# Minibinder mutations against a Pseudoalteromonas Nudix hydrolase domain

The binder covered a surface of the target made of strands, their surrounding loops and a helix rich in glutamate. Acidic side chains clustered in one part of this surface, while other parts offered basic, aromatic and aliphatic groups. The target was a Nudix hydrolase domain-containing protein from Pseudoalteromonas, and the binder was a helical minibinder of 81 residues.

Target sequence: MKQLNTNPAEALPGSHFIRHAARAIVTKDQEILLLYTARYDDYTLPGGGVDEGENMEAALGRELLEETGAKSITQIKPYGIYEEFQRWHKPEFDNVHIISHCFIVEICGNFTAPQMEAYEQANGMRPVWVPIQDAIAHNRNTLANSDKKGQSVQRELTILENIAKDIMKLNLD

Starting binder sequence: RRPTPEDYAALEELARANRGSPALMKFLRAQLNDDLARQGISRRGFRGLDPDGLIDAFFEHVVTDENFDELERDIREAAAQ

Predicted complex (target, then binder):
């Protein structure tokens, strides 16, 4: 698995615990399947946390089918890891060390437009196919200029930039 | 300034007083699902929560000092529907 941050996330001082997440890279031509969240005005990779003792690919498959409406997953291939430290809000630990495991995924089917609307109403995020350069530009703008950006926009931007270069062979000067 | 423990308790009580509100419950569930995914917390343990369980999870995993004022406004608006 490739390390996706140029410098591994700087460890914050103090105690920490580790959390694992699995995230899916589903591409077609130069488009990528992402979740748009209006509250944070950003695009994020589908996926979620991995339960203790759960197989990581099984967790990813479960979350991907739910979040994108995919009928089946036909291939999952390891790609890369993004590591980060965030301040933890409870006294047991100072920080959480989040390790995002990214996989290249092939799916069959996805949500229809009415299903996408229903998913957005229920979950606050909308699965969309978007040209990867448009998503990168959008997330860069949110990171630089938005007063509502979430804590994860830098992670997602870094991952998308690596995908564009490594998988889609785009020059991102 | 920083929200106090009393501010948190008051907002949580407001949410509980309005747990019959479909608009409020929809808002809390959507926000919880997104924040769990971003934090790398599996959503499996949070499916099927009744309104009180949803409020518990929301205040444990979503509300922080930094977003308190924004979420207070959103909760009051949703509850007023």
């Amino acid at each position: 698995m490739k390390q996706l941050n140029t410098n591994p996330a700087e460890a914050l001082p103090g105690s920490h615990f580790i959390r694992h997440a699995a995230r899916a890279i589903v591409t077609k031509d130069q488009e990528i399947l992402l979740l748009y969240t209006a509250r944070y005005d950003d695009y994020t990779l589908p996926g979620g946390g991995v339960d203790e003792g759960e197989n990581m690919e099984a967790a990813l498959g479960r979350e991907l089918l739910e979040e994108t409406g995919a009928k089946s997953i036909t291939q999952i291939k390891p790609y890369g890891i993004y590591e980060e430290f965030q301040r933890w809000h409870k006294p047991e630990f100072d920080n959480v060390h989040i390790i995002s495991h990214c996989f290249i995924v092939e799916i069959c089917g996805n949500f229809t437009a009415p299903q996408m609307e229903a998913y957005e109403q229920a979950n606050g995020m909308r699965p969309v196919w978007v040209p990867i350069q448009d998503a990168i530009a959008h997330n860069r703008n949110t990171l630089a200029n938005s007063d509502k950006k979430g804590q994860s926009v830098q992670r997602e931007l870094t991952i998308l930039e690596n995908i564009a270069k490594d998988i889609m062979k785009l020059n991102l000067d | 300034r920083r929200p106090t423990p009393e501010d948190y308790a008051a907002l949580e009580e407001l949410a509980r007083a309005n747990r019959g509100s479909p608009a409020l419950m929809k808002f809390l569930r959507a926000q919880l699902n997104d924040d769990l995914a971003r934090q790398g917390i599996s959503r499996r343990g949070f499916r099927g929560l009744d309104p009180d369980g949803l409020i518990d999870a929301f205040f444990e995993h979503v509300v922080t000092d930094e977003n308190f004022d924004e979420l207070e406004r959103d909760i009051r608006e949703a509850a007023a529907q």

All structures and binding changes described here were computed by a predictive model, and none was measured.

## Design 1: K26I

The K26I mutation left predicted binding essentially unchanged from the start. In the binder's second helix, the lysine had rested against target Q121, which the shorter isoleucine only grazed. That contact apparently contributed little, and K26 was kept.

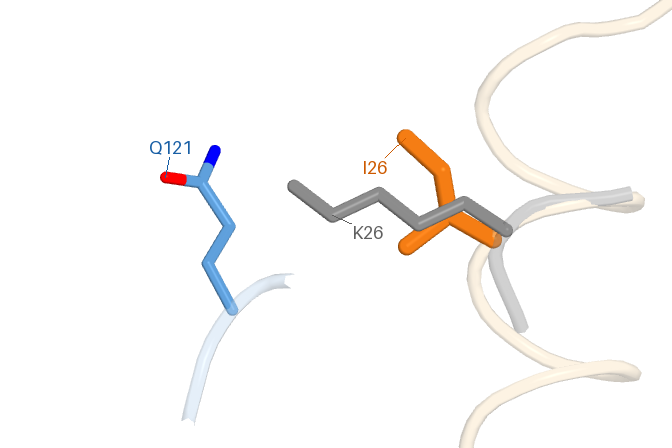
K26I is shown beside target Q121, with the old side chain in gray, the new one in orange and the target in blue. Dashes in these pictures mark polar contacts in a single prediction; the text follows the consensus of the predictions, so the two can differ.

## Design 2: R38F and R44Q

Computed binding went down sharply with R38F and R44Q. Binder R38, in helix 2, had formed a salt bridge with target D42, hydrogen-bonded to T37 and S152, and leaned on Y40. Binder R44, in the following loop, had paired with target D51 and E54.

The variant could not be placed reliably on the target, so its contacts were unknown. Removing positive charges that faced acidic residues was a plausible cause, although the loss could not be divided between the mutations. Neither was kept.

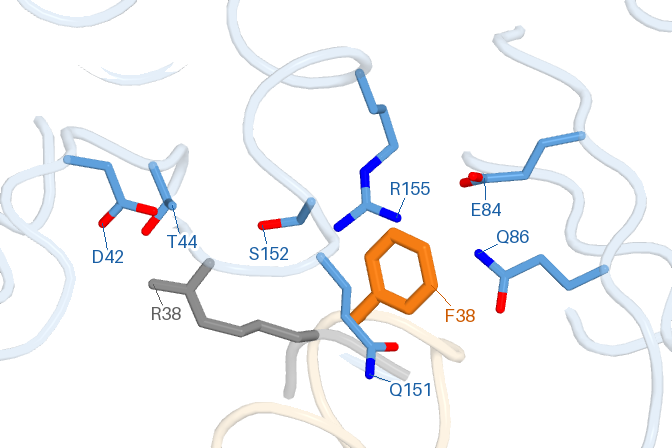
R38F is shown among target residues including D42, S152 and R155.

## Design 3: Q39R and E70D

Predicted affinity held steady when Q39R was combined with E70D. Binder position 39, at the end of helix 2, hydrogen-bonded to target R19 through its backbone with either side chain. In helix 4, the shorter aspartate gave up the salt bridge between binder E70 and target R39, with no evident net cost. The starting sequence remained the best design so far.

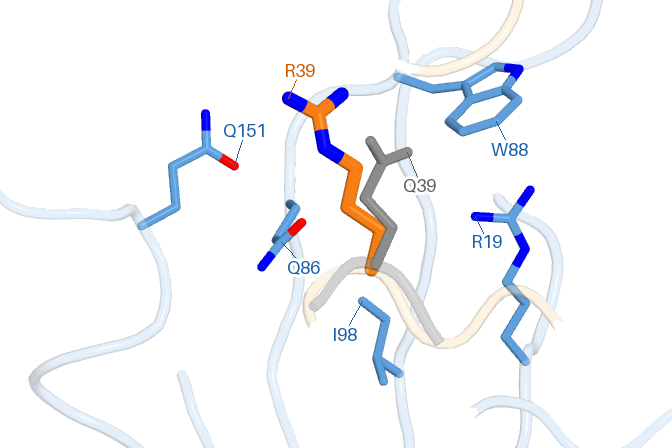
Q39R is shown with target R19, Q86, W88, I98 and Q151.

## Design 4: A37R

A37R was predicted to strengthen binding. The alanine, in helix 2, had made only glancing contact with target R23, G47 and G48. Arginine lay against target L35 and G47 and hydrogen-bonded to T44 and the backbone of L45. The binder backbone at positions 37 and 38 also gained hydrogen bonds to target R23.

The long side chain probably filled space that alanine had left empty, with polar partners for its tip. This seemed to outweigh the nearby positive charge of target R23. A37R was carried forward.

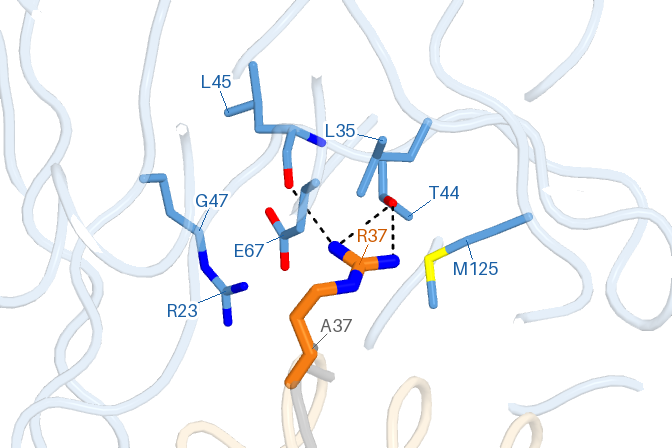
A37R is shown among target residues including R23, L35, T44, L45 and G47.

## Design 5: R43N and R44P

Predicted affinity fell steeply with R43N and R44P. Both binder arginines had reached from their loop into the target's acidic patch, R43 to E63, E66 and E67, and R44 to D51 and E54.

No dependable arrangement of the complex emerged. Lost charge pairing was a likely reason, and proline may also have distorted the loop by restricting its backbone. Both mutations were dropped.

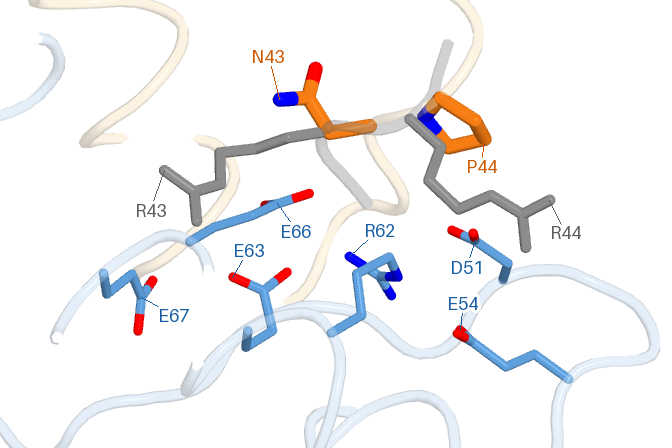
R43N and R44P are shown with target D51, E54, R62, E63, E66 and E67.

## Design 6: R44M

On its own, R44M reduced predicted binding. Methionine still touched target D51 but could not replace the salt bridges to D51 and E54. Escaping the like charge of target R62 apparently did not compensate, which suggested that this loop position needed charge as well as length. Binder R44 stayed.

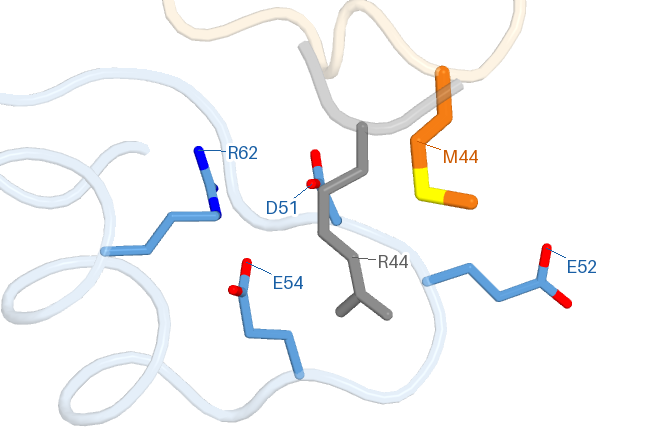
R44M is shown near target D51, E52, E54 and R62.

## Design 7: D34I and I41V

With D34I and I41V, computed binding went up. Binder D34, in helix 2, had been resting on target M125 alone, whereas isoleucine fitted against T37, Y40, G124 and M125. In the loop, valine touched target R19 as isoleucine had. Elsewhere, binder D35 settled against target Y40, while binder R38 lost its hydrogen bonds to T37 and S152.

A nonpolar side chain between tyrosine and methionine seemed the likelier source of the gain, but neither mutation was tested alone. Both joined A37R in the best design so far.

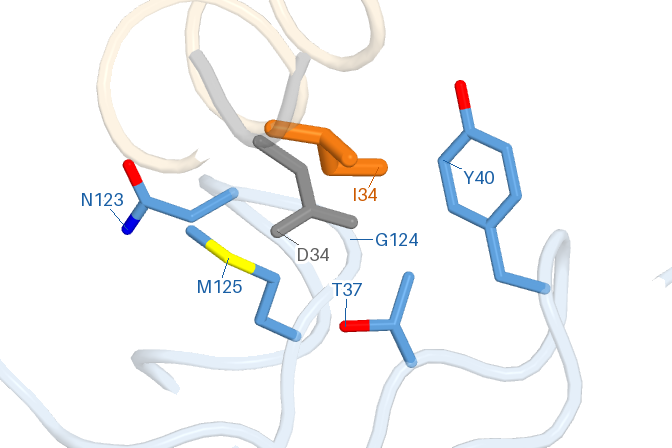
D34I is shown with target T37, Y40, N123, G124 and M125.

## Design 8: I34V and R37S

Together, I34V and R37S made no clear difference to predicted binding. Valine reached the same target residues as isoleucine. Serine lost the arginine's contacts with target L35, T44 and L45, but it hydrogen-bonded to E67 and the backbone of G47 and still touched M125. A small polar residue could apparently serve at binder position 37 in this setting. The pair was not adopted.

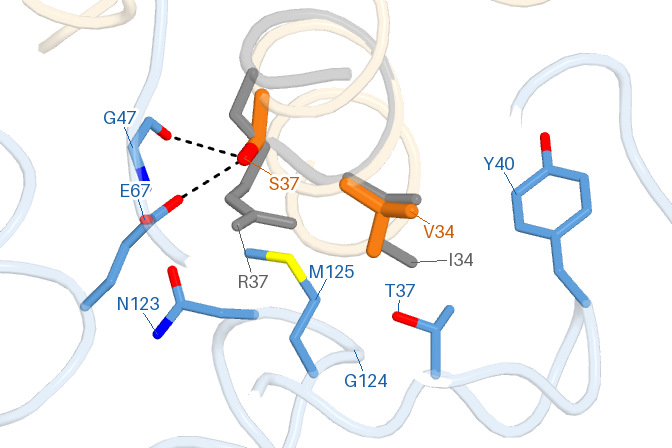
I34V and R37S are shown among target residues including Y40, G47, E67 and M125.

## Design 9: I34V and R38A

Pairing I34V with R38A was predicted to impair binding. Valine again preserved the packing at position 34. Alanine kept the backbone hydrogen bond to target R155 but lost the salt bridge to D42 and the contact with Y40. Since I34V had been tolerated in design 8, the missing arginine was the more probable cause. Neither mutation was retained.

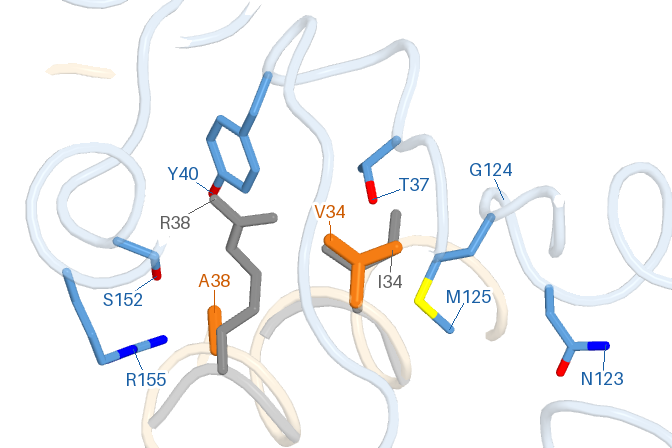
I34V and R38A are shown with target residues including Y40, M125, S152 and R155.

## Design 10: H61F and N67F

Predicted affinity rose with H61F and N67F. In helix 3, position 61 traded a hydrogen bond to target R19 for a faint contact with W88. Binder N67, in a loop, had lacked a consistent partner, while phenylalanine there lay against target R39, Y40 and K148. Binder E70 also gained a salt bridge to K148.

An aromatic ring can pack well on tyrosine and on the aliphatic stems of arginine and lysine. That made N67F an attractive explanation, although its effect was not separated from that of H61F. Both were carried forward.

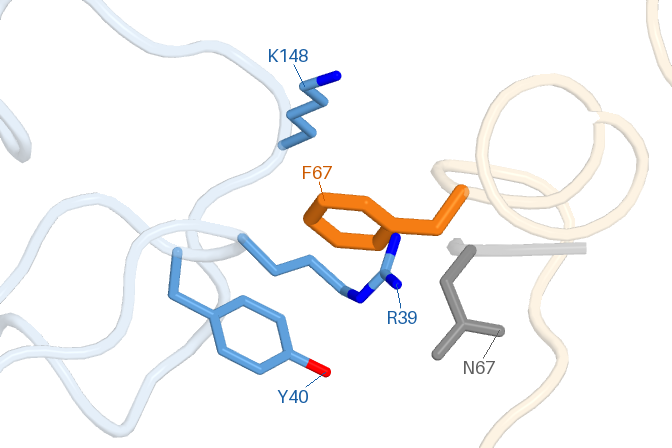
N67F is shown beside target R39, Y40 and K148.

## Design 11: D74S

D74S was predicted to weaken binding. The aspartate in helix 4 had formed a salt bridge with target R39, and serine made no lasting contact. Binder E70 also lost its bridges to target R39 and K148. Binder D35 paired with target R39 instead, which apparently did not make up for the loosened hold of helix 4. D74 was retained.

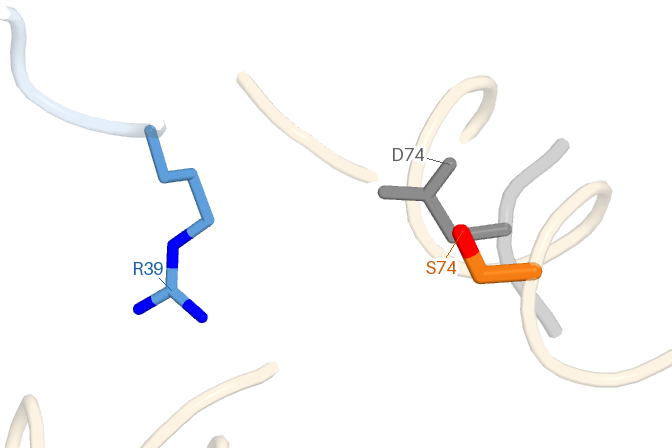
D74S is shown next to target R39.

## Design 12: I34S and R37S

Computed binding went down with I34S and R37S. Binder S34 made a backbone hydrogen bond to target N123 and touched G124 and M125, but no longer reached T37 or Y40. Binder S37 behaved as it had in design 8.

The contrast with that design pointed to a need for nonpolar bulk at position 34, although the binder had also changed at positions 61 and 67 in between. Both serines were discarded.

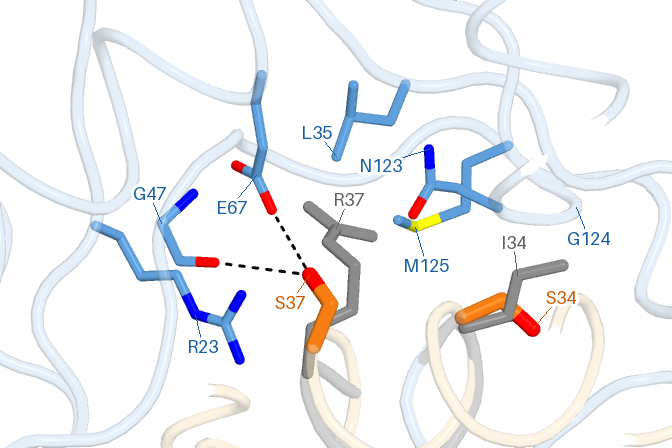
I34S and R37S are shown among target residues including R23, G47, E67, N123 and M125.

## Design 13: E70I

Predicted binding was reduced by E70I. The glutamate had paired with target R39 and K148, whereas isoleucine found no steady partner. Binder F67 and D74 also lost contact with target R39. Aspartate had been tolerated here in design 3, so the negative charge may have mattered, or the position may have become more important once F67 was present. E70 stayed.

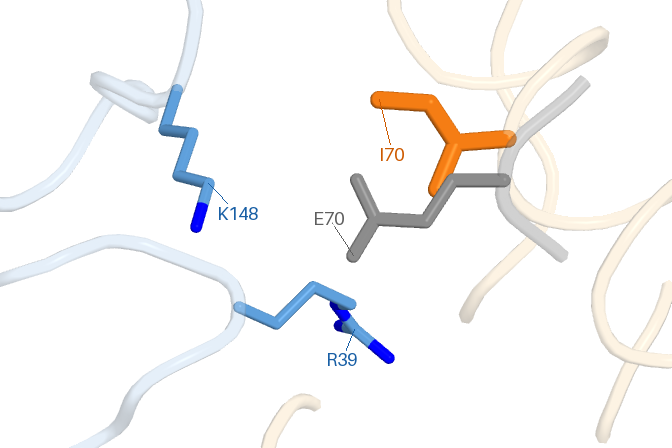
E70I is shown with target R39 and K148.

## Design 14: Q39F and E60S

Q39F with E60S brought a large fall in predicted affinity. Phenylalanine kept the backbone hydrogen bond to target R19 and added contact with Q86. In helix 3, binder E60 had lain against target H89 and K90 and formed a salt bridge with K90, while serine offered only a hydrogen bond to that lysine.

Binder R2 also came close to the like charge of target R87, and binder F67 left target R39. The lost salt bridge and these wider shifts may all have contributed. The pair was dropped.

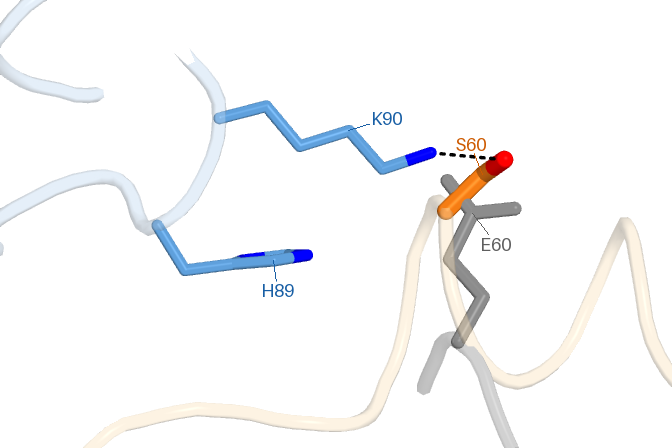
E60S is shown beside target H89 and K90.

## Design 15: I34V and E60D

The combination of I34V and E60D was predicted to impair binding. Valine lost contact with target M125 this time, while aspartate kept the salt bridge to K90 and met H89 through a backbone hydrogen bond. Farther away, binder E70 and D74 lost their bridges to target R39. The modest local changes did not clearly explain the result, and neither mutation was kept.

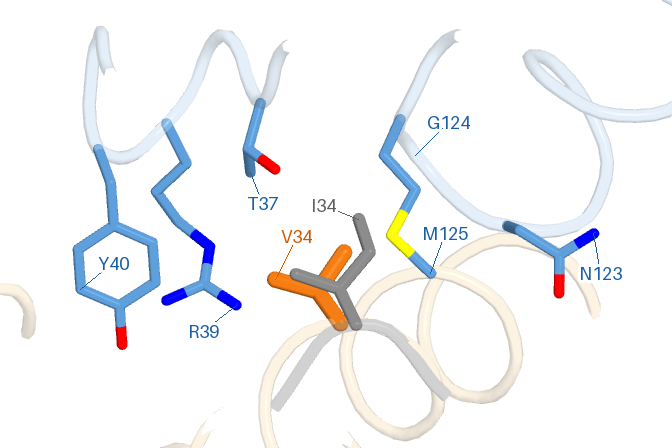
I34V is shown among target residues including T37, Y40, G124 and M125.

## Design 16: R37S and Q39R

Predicted affinity fell with R37S and Q39R. Serine gave up contacts with target R23, L35, T44 and L45, and the new binder arginine lost position 39's backbone hydrogen bond to target R19. The salt bridges from helix 4 to target R39 also disappeared.

Each mutation had earlier belonged to a neutral pair, so tolerance apparently depended on the surrounding sequence. The best design so far was unchanged.

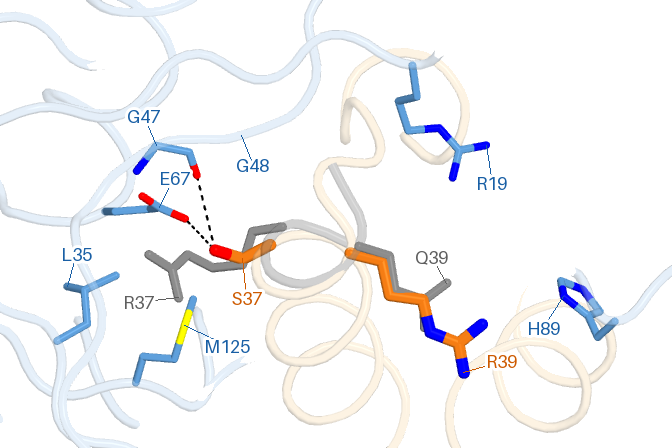
R37S and Q39R are shown with target residues including R19, G47, E67, H89 and M125.

## Design 17: Q31N

Computed binding went down with Q31N. In helix 2, asparagine still touched and hydrogen-bonded to target R39, but that arginine paired with binder D35 in place of E70 and D74. The shorter amide may have held it in a position less suited to helix 4. Q31 was retained.

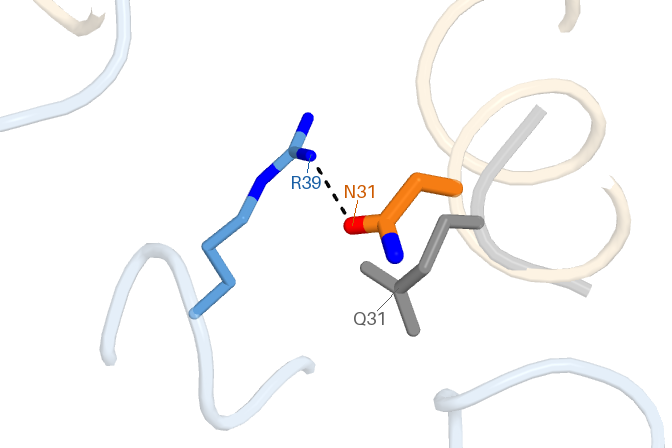
Q31N is shown next to target R39.

## The design with D34I, A37R, I41V, H61F and N67F

Design 10 was the best overall, and its predicted binding was much improved over the start.

Final binder sequence: RRPTPEDYAALEELARANRGSPALMKFLRAQLNIDLRRQGVSRRGFRGLDPDGLIDAFFEFVVTDEFFDELERDIREAAAQ

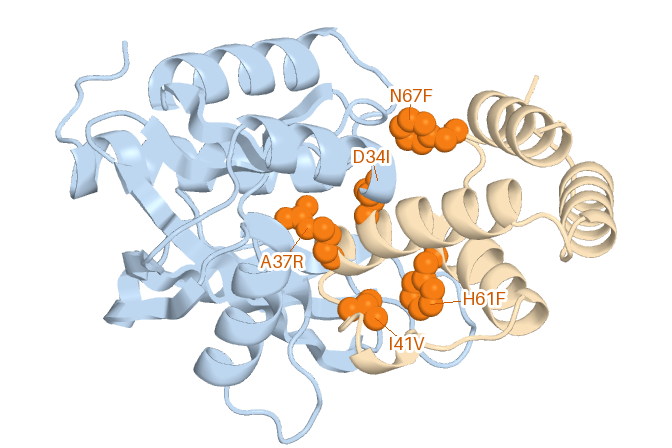
The whole final complex is shown with the target in pale blue, the binder in pale orange and the side chains that differ from the start as orange spheres.

## What this target wanted from a binder

Along binder helix 2, the predictions favored glutamine at 31 and a branched nonpolar residue at 34, against target Y40 and M125. They also favored arginine at 37, reaching target T44 and L45, and at 38, pairing with D42. In the following loop, binder arginines 43 and 44 matched the target's acidic patch.

The target's basic residues called for the opposite charge, with binder E60 facing K90 and binder E70 and D74 facing R39. Phenylalanine at binder position 67, introduced together with F61, added packing on target R39, Y40 and K148.

The predictions argued against neutralizing these charged positions or placing a small polar residue at 34. Serine at 37 was tolerated in only one combination. Even conservative shortening called for caution, since it could preserve a local contact while the modelled salt bridges around target R39 were lost.